Student: An arginine on one strand of this target meets a helix and the tail of the binder at once. The target is a lipocalin family protein from Longimicrobium sp.: MLRGRFLIAMLIALAATLAGCGDPAGSDGITGEYTLRTVNGTAVPATLDPMTSIQAGSLELRRGGRFSFTIESSVPGSGPIPDRRVTTEEGTYTSSGSTISLFYEDVDANAVPVTGVVSGNTLTLAMPFGGAWVFVR

The starting minibinder is: SELLDKIRKVFVDFFKEKDKIKKKDKEKRKELLAKVKKALKEAFKDHPELPETEEQFAENLKFMLNSPPIN

Tutor: That arginine is target R85. The structures and binding effects here all come from calculation, not experiment. Each design is compared with the template, the best so far.

Student: Binder F15, in helix 1, rests against target V75 and R85. Would F15→M strengthen the grip?

Tutor: No, the predicted grip is far weaker, and no reliable pose emerges. Flexible methionine probably cannot replace the ring's broad face.

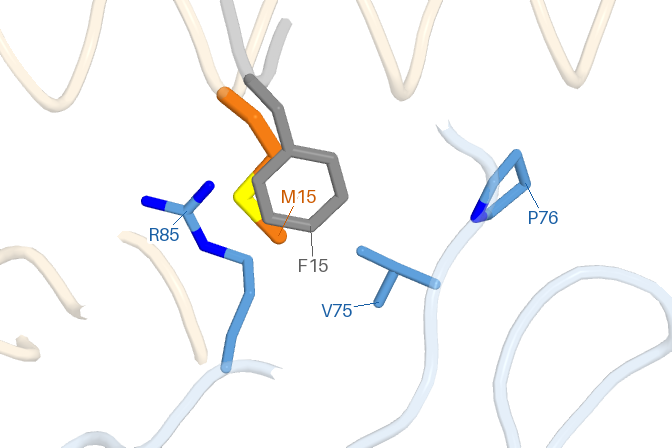
F15→M near target V75, P76 and R85, with the old side chain gray, the new orange and target residues blue. These views use one predicted model apiece and draw its polar contacts as dashes; the text goes by what most predictions agree on, which may be fewer bonds.

Student: Binder P69, in the tail, lies against target R85. How does binding shift with P69→M?

Tutor: Downward, in the prediction. The binder repositions, and methionine reaches target F69, Y104, V114 and M127. Proline may help hold this template's tail in place.

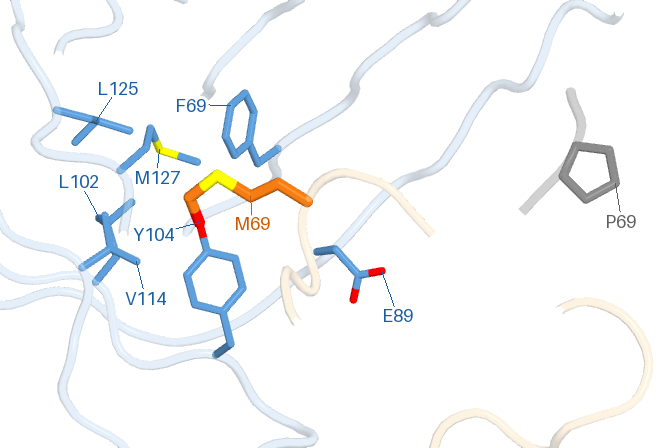
P69→M, with the old binder overlaid on the new pose, near target F69, Y104, V114 and M127.

Student: Binder D19, in helix 1, forms a salt bridge with target R85. What affinity change is expected for D19→F?

Tutor: A large predicted decrease, with no trustworthy pose. Losing the charge pair is the likely cause.

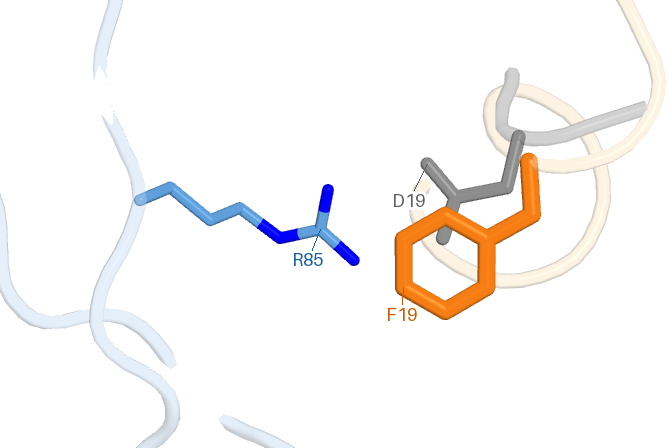
D19→F, overlaid on the earlier pose, beside target R85.

Student: Would F15→L, at that contact with target V75 and R85, tighten the grip?

Tutor: No, the modelled grip weakens greatly. Leucine keeps V75 but loses R85, and the pose moves. Hydrophobicity alone seems insufficient; a flat ring may suit arginine's flat end.

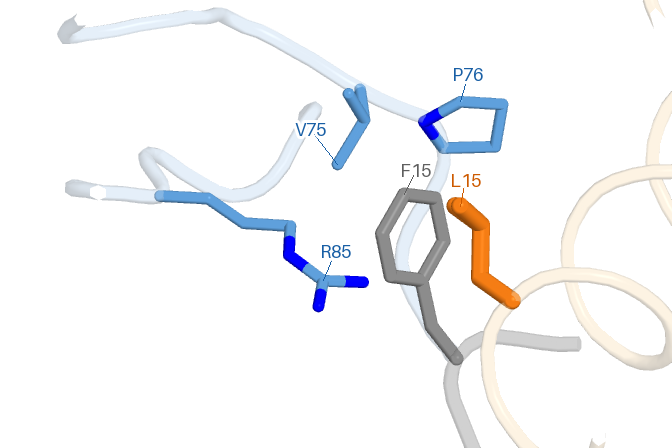
F15→L near target V75, P76 and R85.

Student: Binder V12, in helix 1, touches target P76 and G77. Does V12→I shift binding?

Tutor: Predicted binding hardly moves. Isoleucine touches the same loop residues, so its extra carbon apparently adds little.

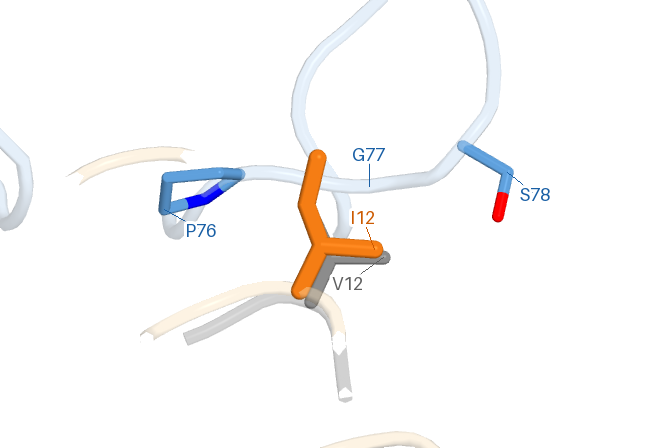
V12→I near target P76, G77 and S78.

Student: Binder F63, in helix 3, nestles among target F69, I71, M127 and W133. What is expected of F63→Y?

Tutor: A decrease in computed affinity. The pose changes, leaving tyrosine against target L48 and W133. Its hydroxyl probably fits poorly in that nonpolar cluster.

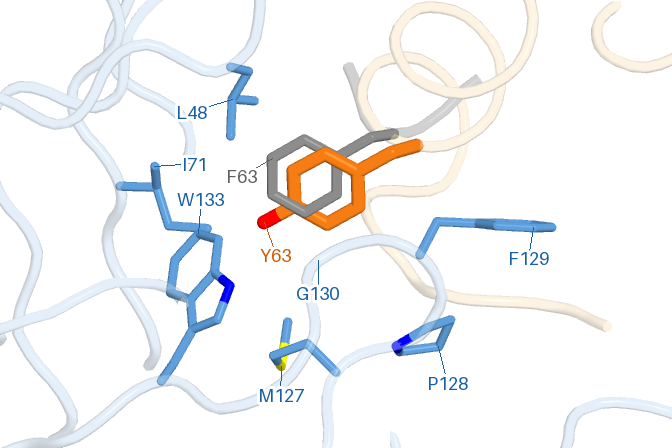
F63→Y, with the old binder overlaid on the new pose, near target L48, I71, M127 and W133.

Student: Would P69→E, replacing the proline against target R85, improve the hold?

Tutor: No, the predicted hold weakens. Glutamate lies against target V107 and A111 instead, and binder S67 loses its backbone hydrogen bond to R85. Again, this tail may need proline's restraint.

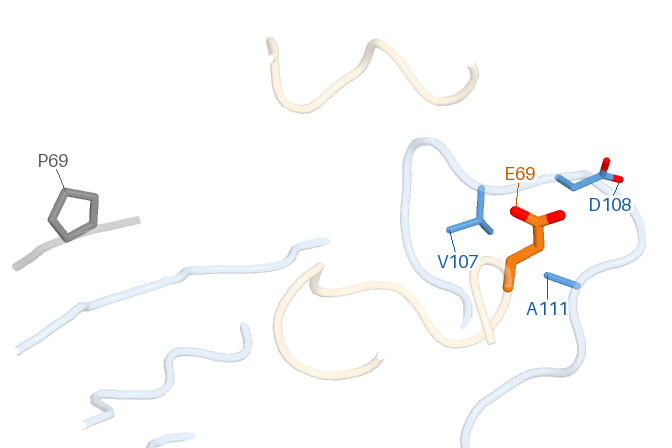
P69→E, with the old binder overlaid on the new pose, near target V107, D108 and A111.

Student: Binder F11, in helix 1, covers target M51 and P76. Which way does F11→N move binding?

Tutor: Downward, as modelled. Asparagine reaches both, but a small polar group presumably covers these greasy residues less well.

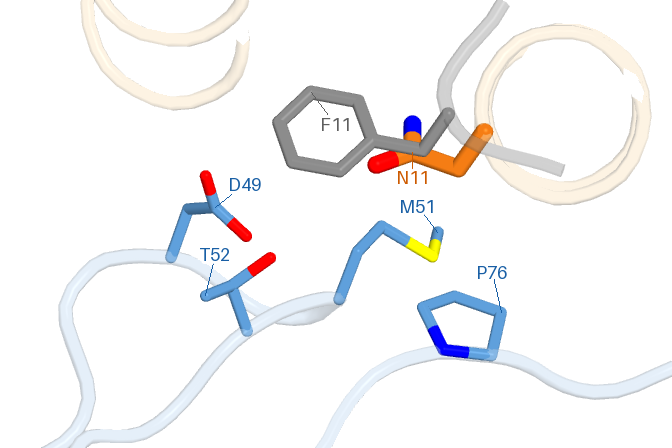
F11→N near target D49, M51, T52 and P76.

Student: What affinity change is expected from D19→M, at the salt bridge with target R85?

Tutor: A steep predicted drop, without a dependable pose. Two differently shaped nonpolar replacements now suggest that the negative charge matters.

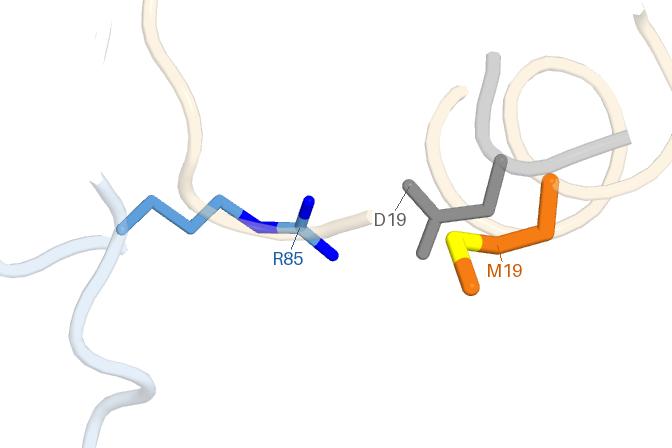
D19→M, overlaid on the earlier pose, beside target R85.

Student: Binder K26, in helix 2, only grazes target E105 and D106. Would K26→R strengthen the grip?

Tutor: Yes, it strengthens predicted binding, and this design becomes the template. Arginine rests on target V107 and hydrogen-bonds to its backbone, while binder M64 gains contact with target T52 and V75. Either may help, though binder N66 loses a hydrogen bond to target E89.

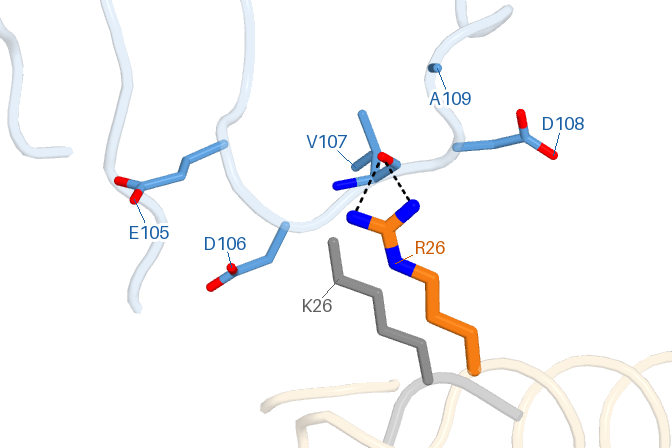
K26→R beside the target stretch from E105 to A109.

Student: With binder M64, in helix 3, now on target T52 and V75, how does M64→T shift binding?

Tutor: Sharply downward, by prediction. Threonine merely brushes target S73 and T87, and binder F63 loses target W133. Threonine is probably too short to fill the space.

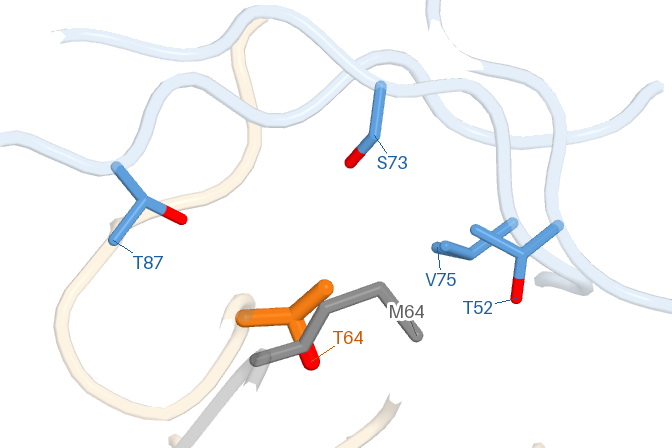
M64→T near target T52, S73, V75 and T87.

Student: Binder P68, in the tail, makes a backbone hydrogen bond with target V86. What is expected for P68→E?

Tutor: A large increase in predicted affinity, so the template now carries both K26→R and P68→E. The V86 bond persists, and the gains lie elsewhere: binder R29 pairs with target D106, binder Q56 bonds to the backbone of target F129, and binder K62 meets target A109. Binder R26 loses its V107 bond, and binder K23 its D106 salt bridge. Removing this proline may let the binder settle differently.

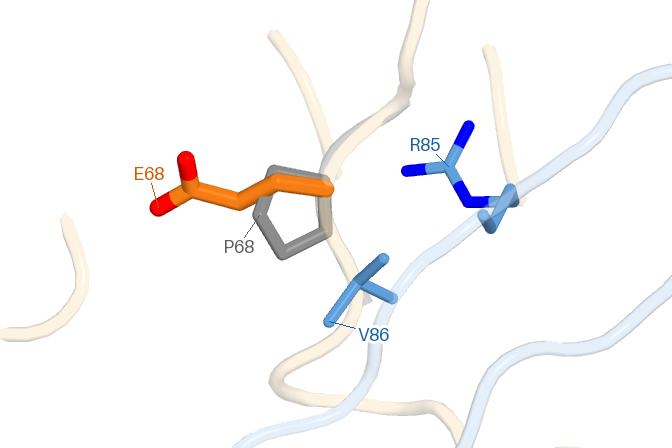
P68→E beside target R85 and V86.

Student: Would Q56→F, in helix 3, grip better than that hydrogen bond to target F129?

Tutor: No, modelled binding stays roughly where it was. The ring lies against target L48, D49 and F129, perhaps trading the bond for comparable packing.

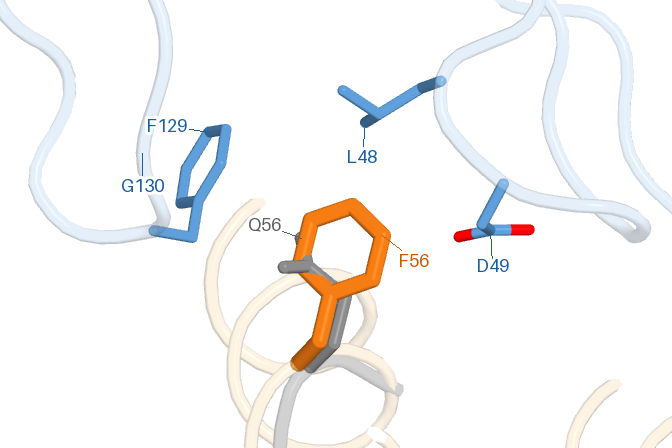
Q56→F near target L48, D49, F129 and G130.

Student: Binder K23, in a loop, now scarcely reaches target D106. Does K23→S shift binding?

Tutor: Not appreciably, in the prediction. Serine makes no lasting contact, suggesting that lysine contributes little here.

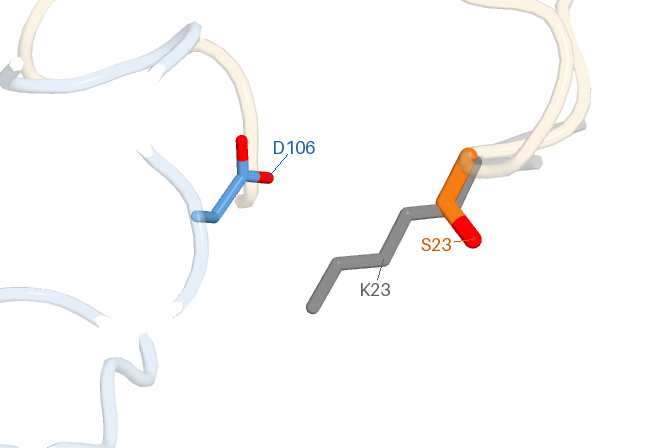
K23→S near target D106.

Student: Binder E68 bonds to target V86 through its backbone. What affinity change is expected for E68→Q?

Tutor: None to speak of is predicted. The bond remains, so the earlier gain probably owes more to losing proline than to adding charge.

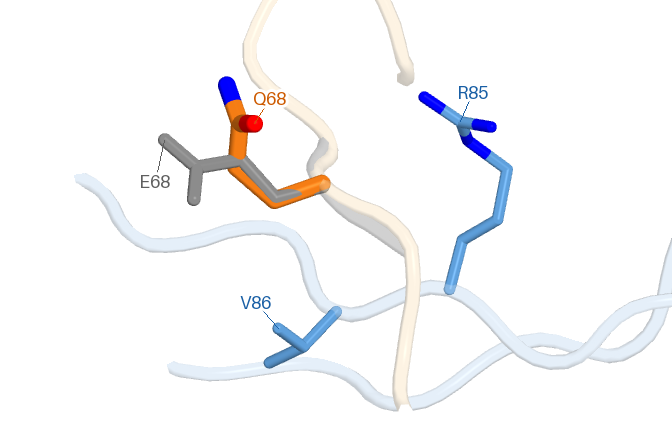
E68→Q beside target R85 and V86.

Student: Binder P69 now only skims target R84 and R85. Would P69→Y firm up the grip?

Tutor: No, the computed grip is about the same. Tyrosine meets target D83, while binder M64 trades target T52 and V75 for S73. Proline may matter less in this template, but the replacement differs too, so the cause is uncertain.

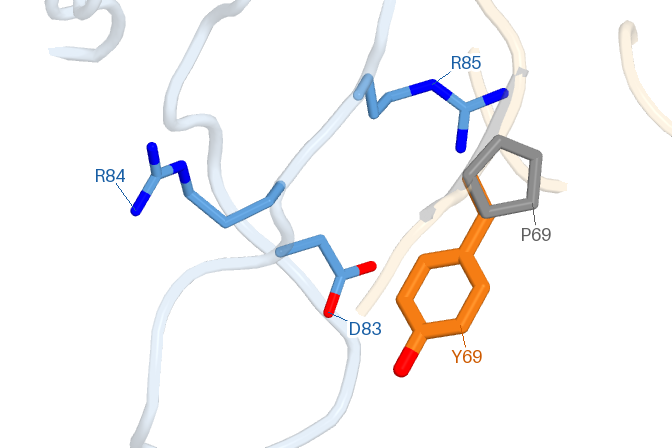
P69→Y near target D83, R84 and R85.

Student: Binder R26 now forms a salt bridge with target D108. How does binding shift with R26→K?

Tutor: Predicted binding holds about level. Lysine keeps the bridge, and binder R29 also pairs with D108. In this template, either positive residue seems adequate.

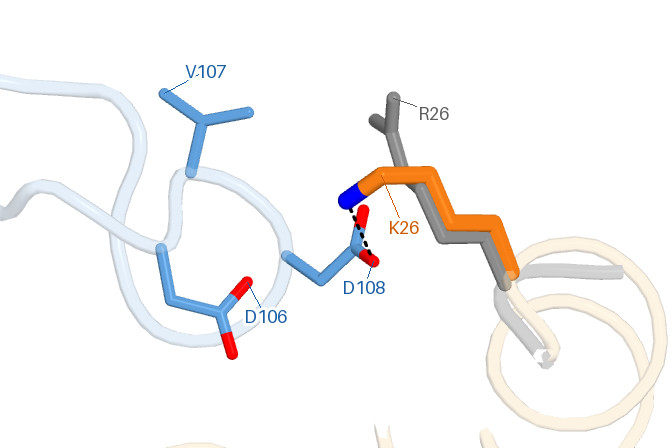
R26→K near target D106, V107 and D108.

Student: Which design is best overall?

Tutor: The one carrying K26→R and P68→E, which has a confidently modelled interface and is predicted to bind far better than the start: SELLDKIRKVFVDFFKEKDKIKKKDREKRKELLAKVKKALKEAFKDHPELPETEEQFAENLKFMLNSEPIN

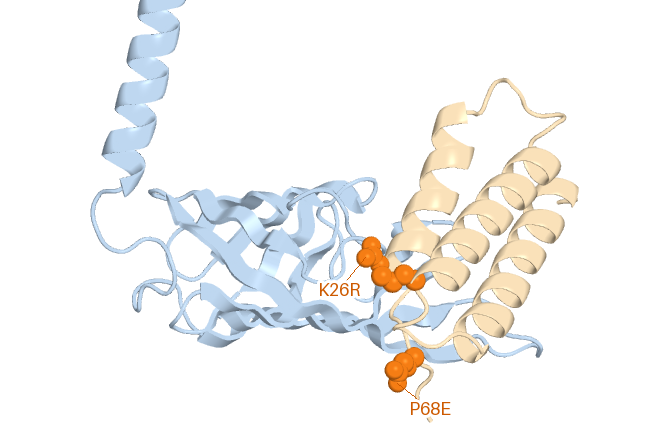
The final complex, with the target pale blue, the binder pale orange and the changed side chains as orange spheres.

Student: What does this target want from a binder?

Tutor: The predictions favor phenylalanine at binder position 15 and aspartate at 19, both meeting target R85. They favor large nonpolar side chains: binder F11 over target M51 and P76, binder F63 among target F69, I71, M127 and W133, and binder M64 at target T52 and V75. Positive residues at binder 26 and 29 suit target D108 and D106, while glutamate or glutamine at 68 preserves the backbone bond to target V86.

Binder positions 12, 23 and 56 tolerate the mutations tried, whereas 69 gives mixed results. The predictions argue against losing the ring at 15 or the charge at 19, placing small polar residues at 11 or 64, adding a hydroxyl at 63, and keeping proline at 68.